The starting design was a nanobody modelled against a HIT domain-containing protein from the Microgenomates group.

Target sequence: MNDTSTGSVQDCVFCKIVAGEIPAKKEYEDNDILVFRDIHPKATIHLLIVPKKHIEQFADLVDDTWEIWLKMNKMAQELIASFELRKVGYRLVVNGAGAALIQHLHLHLLGEIEHTMDI

Starting design: QWQLVESGGGLVQAGGSLRLSCTASGFTFPILFMGWYRQTAGNEREWVALIYDGGEIYYADSVKGRFTISRDNAKNTVYLQMNSLKPEDTAVYYCTALHYNEAAGRLVFYWGQGTPVTVSS

Predicted complex (target, then binder):
Amino acid sequence: MNDTSTGSVQDCVFCKIVAGEIPAKKEYEDNDILVFRDIHPKATIHLLIVPKKHIEQFADLVDDTWEIWLKMNKMAQELIASFELRKVGYRLVVNGAGAALIQHLHLHLLGEIEHTMDI
Amino acid sequence: QWQLVESGGGLVQAGGSLRLSCTASGFTFPILFMGWYRQTAGNEREWVALIYDGGEIYYADSVKGRFTISRDNAKNTVYLQMNSLKPEDTAVYYCTALHYNEAAGRLVFYWGQGTPVTVSS
């Protein structure tokens, strides 16, 4: 039998990406947030904006982590500008609980998308 | 039930080459990524080369240009061609798979037993 690793923070794929234990195509990084490309993109531009702190979902935000959420959204606005997504369409998505594969808060930025029926 | 079967390690002189292989079985496919981590004595495992199910490949800076990862999807096997080996490449090399574990409800790392590689000067 081969070894498997388990644990709360140590099991989180996004925490491992933040720590450099899994590589990712990084677009931006500061002390609070990391932006990297989704490995299975759903649009021409598909970025994940994540807090470095492990926050499981949007519903868990409290006073001090709301500031991190604000930074994530301001970053999304900056990325929309730098990728010129106002001209081609964008969507911001946050999934929680059973709608998310990974229980680490992440904001999807999808760019170069047309209006579609799937909401 | 799942297995990661590794082969190809050993002792080699600096400047030499080795080819590692790892065959995955007993996983519900696709596996999100496969590849290689390595561990030296007293240190944590560090990634070396990884290939994602969509074909994207990553190399650690220390091995770029010297190591090549490839995958045979028909055999569920990944290979690591290690050329121009240096004494600092000495480590135990672990085949690694990242796959969704339904019982745990999350992505989980799966590790092979490890393959020793020794590069002597």

Numbering runs sequentially along each chain, and residues belong to the binder unless marked as the target's. All structures and effects came from computational prediction of the interface, not from measurement.

CDR2 lay across target Pro23 to Lys25, Ile39 and His40. CDR3 covered target Val13, Lys16, Ile22, Leu101 and Ile102, while its Arg106 formed a salt bridge with target Asp11. CDR1 touched target Ile22 and Ile39, and the framework reached target Asn2, Gly20, Glu21 and Pro23.

The first variant, Tyr110Asn, replaced a CDR3 residue with no steady target contact. Introducing it left predicted affinity about unchanged, and the start remained the running best. Asparagine found no partner either.

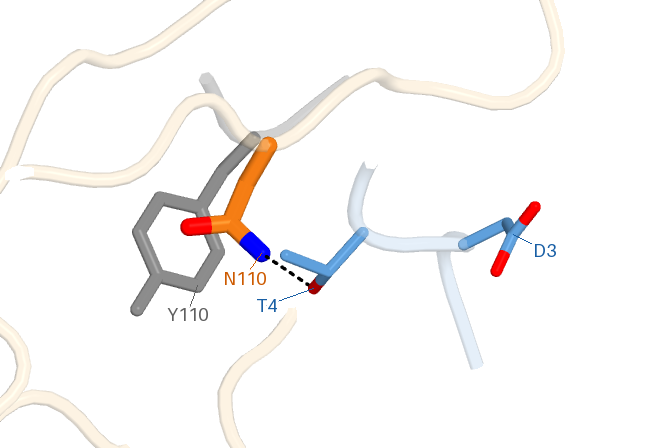
Tyr110Asn near target Asp3 and Thr4, with the old side chain gray, the new one orange and target residues blue. Only one of the repeated predictions is pictured each time, with dashes for its possible hydrogen bonds; the description keeps to bonds found in a majority of the models.

Asp53Gln/Tyr58Lys/Leu98Val changed three contacts: Asp53 had hydrogen-bonded to target His40, Tyr58 had covered target Pro23 to Lys25, and Leu98 had touched target Val13. With these substitutions, predicted affinity fell sharply. No reliable pose emerged, and no single substitution could be blamed.

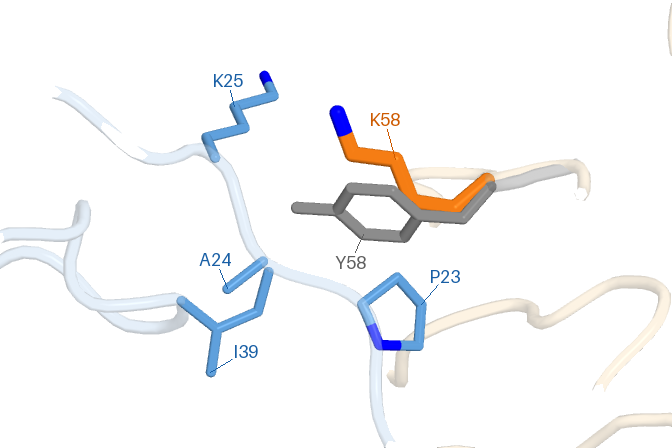
Tyr58Lys overlaid on the earlier pose, with target Pro23, Ala24, Lys25 and Ile39.

Tyr110His returned to the unengaged CDR3 tyrosine. When introduced, it had little effect on modelled binding. Histidine also made no lasting contact, suggesting a tolerant position.

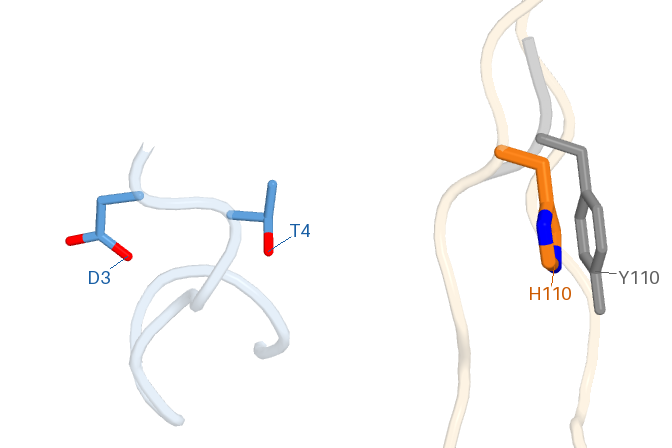
Tyr110His near target Asp3 and Thr4.

Glu56Gln removed the charge from a CDR2 residue salt-bridged to target Lys25. It was predicted to make little difference to binding and was not kept. Glutamine instead lay against target Ile39 and hydrogen-bonded to its backbone, perhaps offsetting the lost bridge.

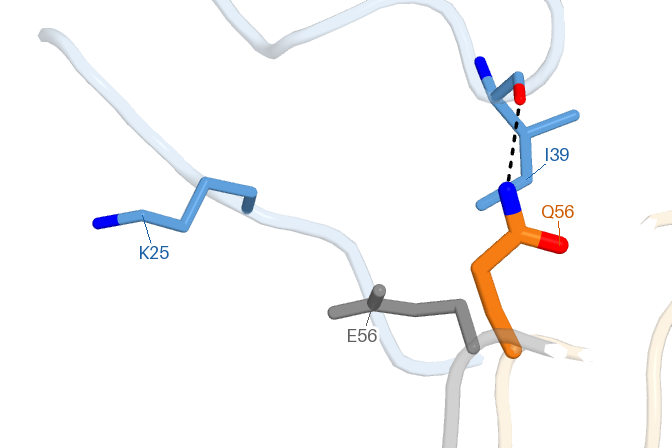
Glu56Gln with target Lys25 and Ile39.

Tyr58Phe took the hydroxyl off the CDR2 ring covering target Pro23, Ala24 and Lys25. The computed binding verdict was favorable, making this the running best. Phenylalanine kept those contacts and added target Ile39, while Trp2 gained target Thr4. The largely nonpolar patch probably suited a less polar ring.

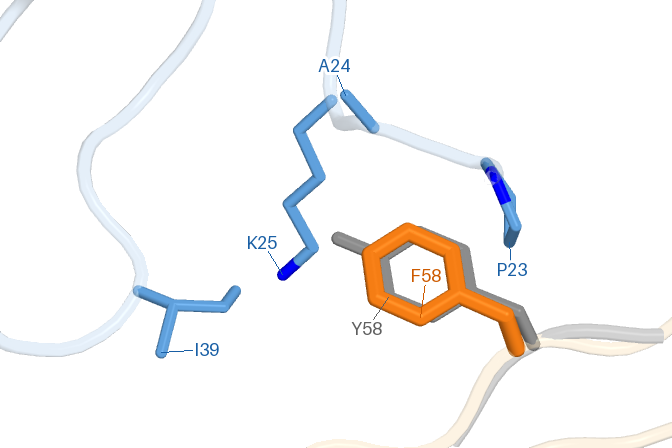
Tyr58Phe with target Pro23, Ala24, Lys25 and Ile39.

Phe58Leu/Leu98Tyr/Phe109Tyr replaced that ring along with two CDR3 residues, Leu98 on target Val13 and Phe109 on target Lys16 and Ile22. Predicted affinity stood far below that of the running best. The binder could not be placed with confidence, leaving the cause unresolved.

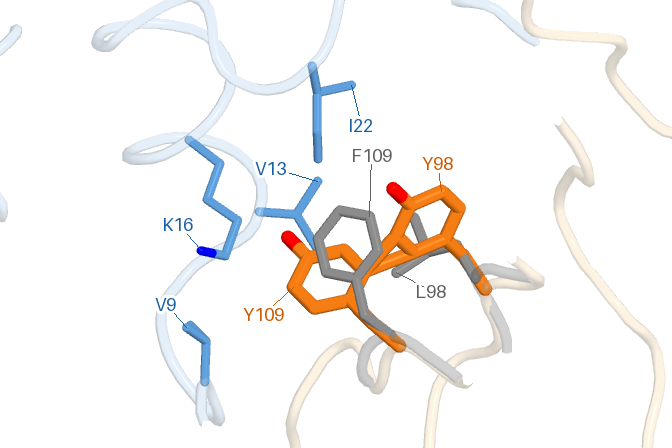
Phe109Tyr and Leu98Tyr overlaid on the earlier pose, with target Val9, Val13, Lys16 and Ile22.

Leu50Val shortened a CDR2 side chain resting on target Pro23. Introducing it increased predicted affinity, and it was carried forward. Valine still touched the proline, but the pose shifted and Trp2 left target Thr4. The smaller residue may have let this particular binder settle better.

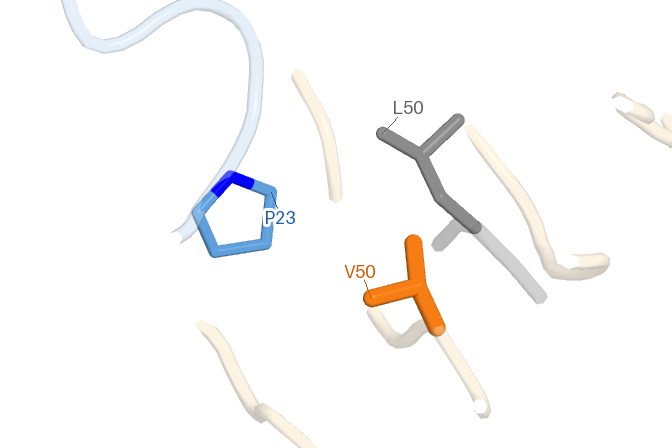
Leu50Val with target Pro23.

Glu56Val replaced the glutamate, which now lay against target Ile39. With this substitution, expected affinity fell. Valine kept the contact, while the pose moved and Trp2 met target Asn2, Asp3 and Thr4. These contacts did not explain the decline.

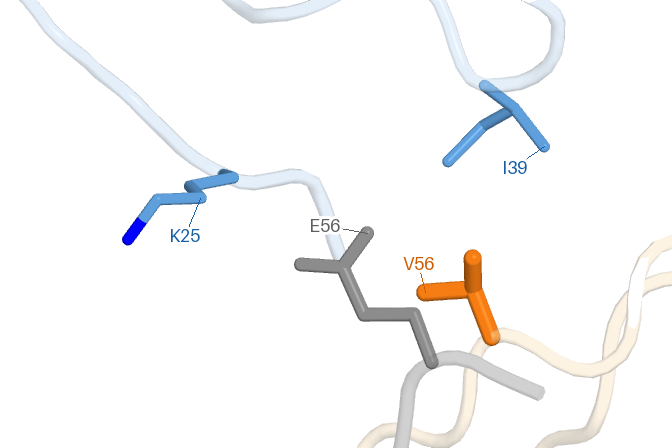
Glu56Val with target Lys25 and Ile39.

Phe58Tyr restored the hydroxyl to the ring over target Pro23, Ala24 and Lys25. In this binder, it impaired predicted binding. Tyrosine held the first two but lost target Lys25, again suggesting that the patch preferred a plain ring.

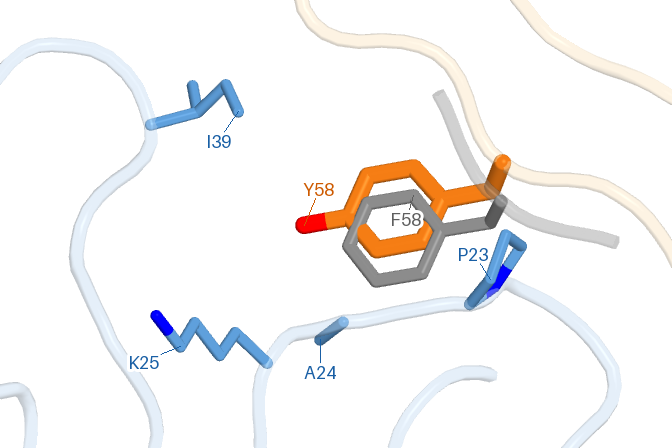
Phe58Tyr with target Pro23, Ala24, Lys25 and Ile39.

Leu107Phe enlarged a CDR3 residue touching target Val13 and Ile102. It was expected to improve binding and joined the running best. Phenylalanine retained both partners and reached target Leu101, probably because its broad ring covered more of this hydrophobic cluster.

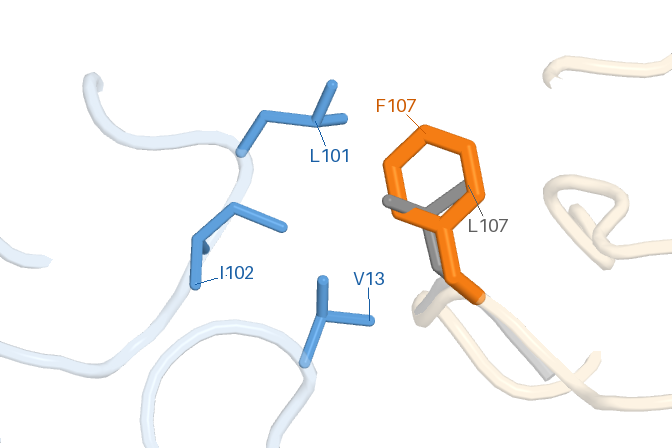
Leu107Phe with target Val13, Leu101 and Ile102.

Tyr52Gly removed a CDR2 side chain that leaned on target Ile39 and hydrogen-bonded to the backbone of target Pro23. The modelled binding verdict was unfavorable. Glycine only grazed target Ile39, and Phe107 lost target Val13. Leu32 gained contact with target Ile39 but apparently could not stand in for the tyrosine.

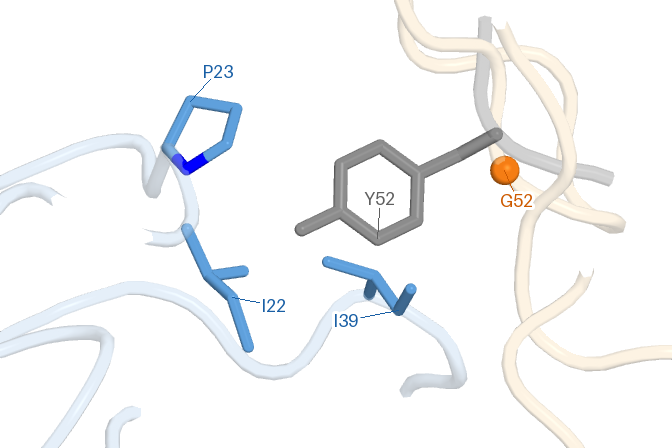
Tyr52Gly with target Ile22, Pro23 and Ile39.

Phe107Ser put a small polar residue where the ring had spanned target Val13, Leu101 and Ile102. Computed affinity stood far below that of the running best. Serine scarcely reached target Asp11, Val13 and Ile102, and Glu56 lost target Ile39. The order of phenylalanine, leucine, then serine suggested that this site rewarded nonpolar bulk.

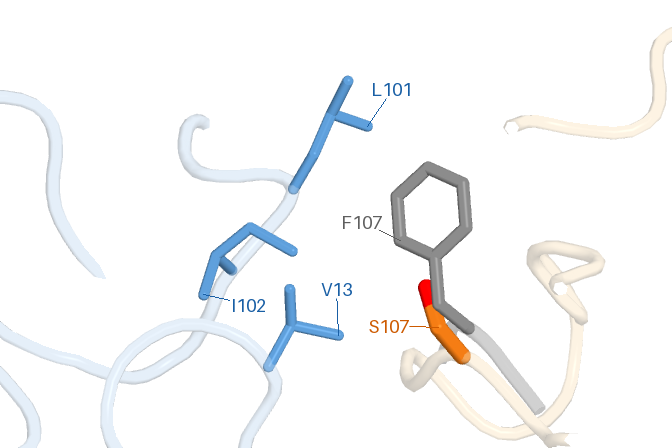
Phe107Ser with target Val13, Leu101 and Ile102.

Pro30Ser/Glu56Ile/Leu98Asp altered a CDR1 proline without a steady partner, Glu56 on target Ile39, and Leu98 on target Val13. Introducing them greatly decreased predicted affinity, and no dependable pose remained. A charge beside the target's valine may have been costly. Every variant that changed Leu98 lacked a reliable pose, although none changed it alone.

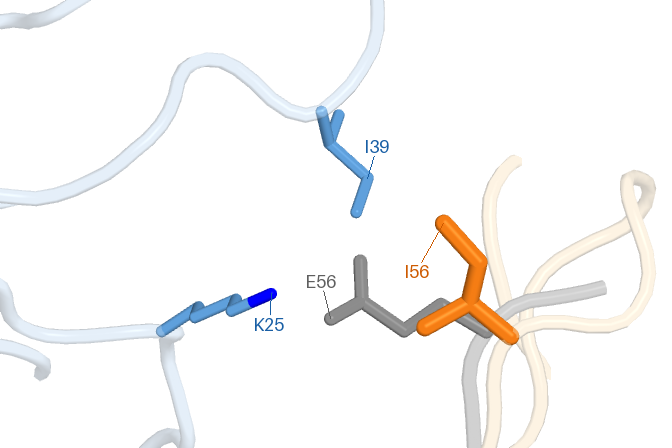
Glu56Ile overlaid on the earlier pose, with target Lys25 and Ile39.

Val50Leu/Gly54Asn/Glu56Val reworked CDR2, where Val50 touched target Pro23, Gly54 had no stable contact, and Glu56 touched target Ile39. With these substitutions, predicted affinity rose, and all three were carried forward. Leu50 and Val56 kept the same partners, while Asn54 hydrogen-bonded to the backbone of target Ile39 and rested against target His40. Phe58 regained target Ile39, though Phe33 left target Ile22, and Trp47 and Tyr52 lost their hydrogen bonds to the target backbone. Asn54 was a plausible contributor, since Leu50 and Val56 had each fared worse earlier, but no variant isolated it.

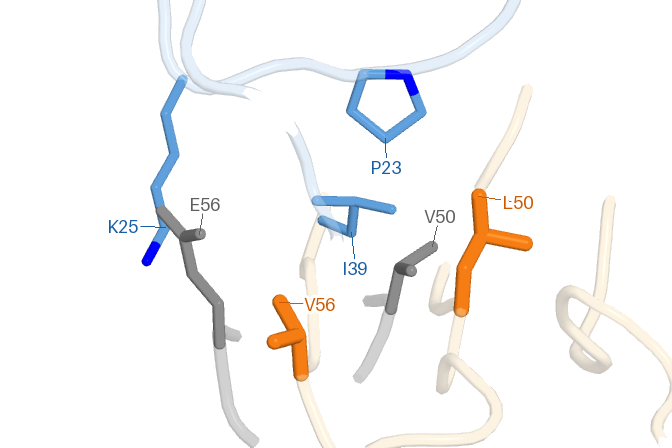
Glu56Val and Val50Leu with target Pro23, Lys25 and Ile39.

Asp53Gln/Val56Trp/Phe109Trp enlarged three residues: Asp53 bonded to target His40, Val56 on target Ile39, and Phe109 on target Lys16 and Ile22. Together they impaired modelled binding. Trp56 spread over target Lys25, Arg37 and Ile39, Trp109 kept its partners, and the shifted pose restored the Phe33, Trp47 and Tyr52 contacts. However, Gln53 only brushed target His40, Asn54 no longer leaned on it, and Arg106 lost its salt bridge. Those losses may have outweighed the extra packing.

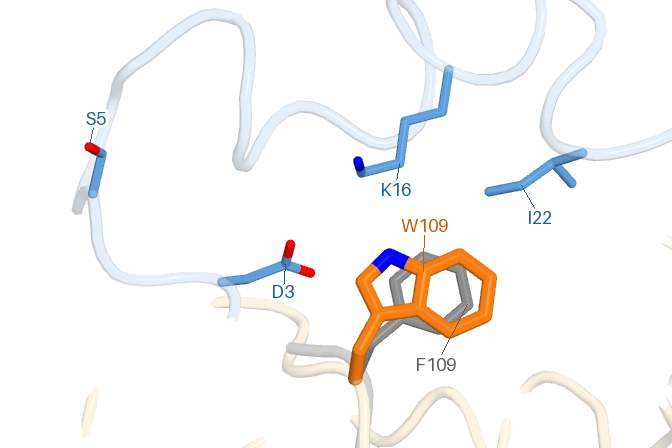
Phe109Trp with target Asp3, Ser5, Lys16 and Ile22.

Asp53Tyr changed only the aspartate hydrogen-bonded to target His40. It was predicted to impair binding severely. Tyrosine made no steady contact, although Phe33 regained target Ile22 and Leu98 regained target Val13. A short carboxylate probably met the histidine in a way the bulky ring could not.

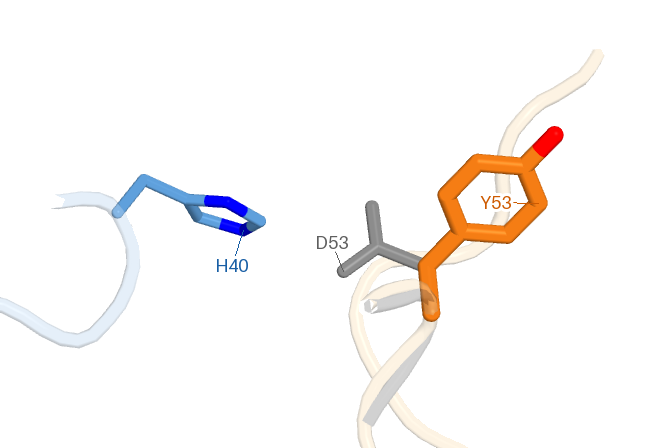
Asp53Tyr with target His40.

Tyr100Asp replaced a CDR3 ring lying on target Leu101. The predicted binding verdict was unfavorable. Aspartate found no partner, Phe107 lost target Leu101, and the Arg106 salt bridge broke, although Trp47 recovered its bond to target Gly20. The tyrosine may have both covered the leucine and supported its own loop.

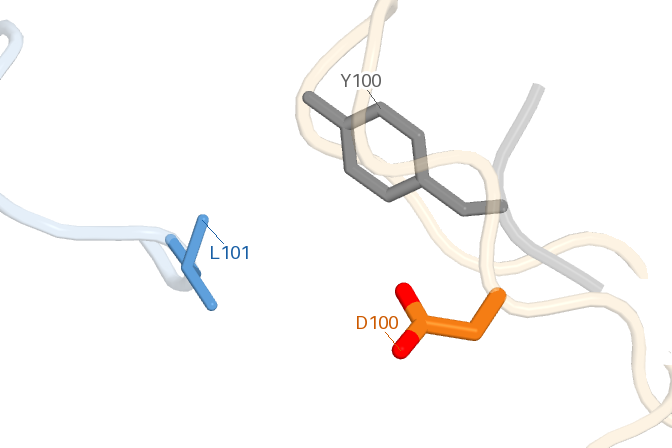
Tyr100Asp with target Leu101.

The best design overall carried Gly54Asn/Glu56Val/Tyr58Phe/Leu107Phe, with position 50 back at leucine. It ranked far above the start, and its interface was predicted with confidence.

Final design: QWQLVESGGGLVQAGGSLRLSCTASGFTFPILFMGWYRQTAGNEREWVALIYDNGVIFYADSVKGRFTISRDNAKNTVYLQMNSLKPEDTAVYYCTALHYNEAAGRFVFYWGQGTPVTVSS

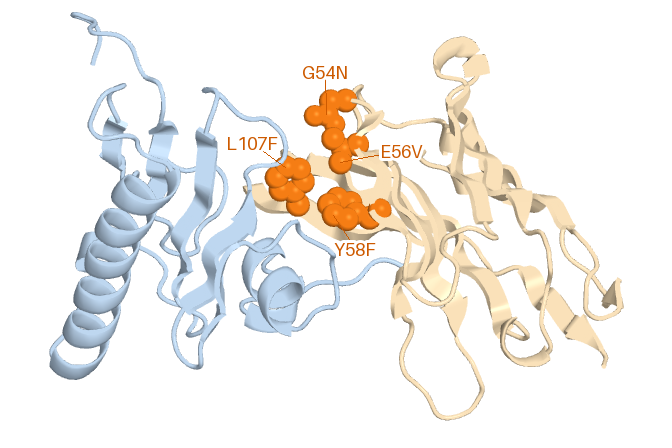
The final complex, with the target pale blue, the binder pale orange and side chains that differ from the start as orange spheres.

The predictions favored a binder that covered two nonpolar patches with aromatic rings. In CDR3, Phe107 spanned target Val13, Leu101 and Ile102, helped by Tyr100. In CDR2, Phe58 covered target Pro23 to Lys25 and shared target Ile39 with Tyr52. Short polar residues suited the area around target His40, with firmer evidence for Asp53 than for Asn54. The best design also kept Leu98, Arg106 against target Asp11, and Phe109 on target Lys16 and Ile22, though none was tested alone. Preferences at positions 50 and 56 appeared to depend on their neighbors, while position 110 tolerated both replacements. The predictions argued against a ring hydroxyl at 58, a bulky ring at 53, and trading the aromatics at 52, 100 or 107 for small or polar residues.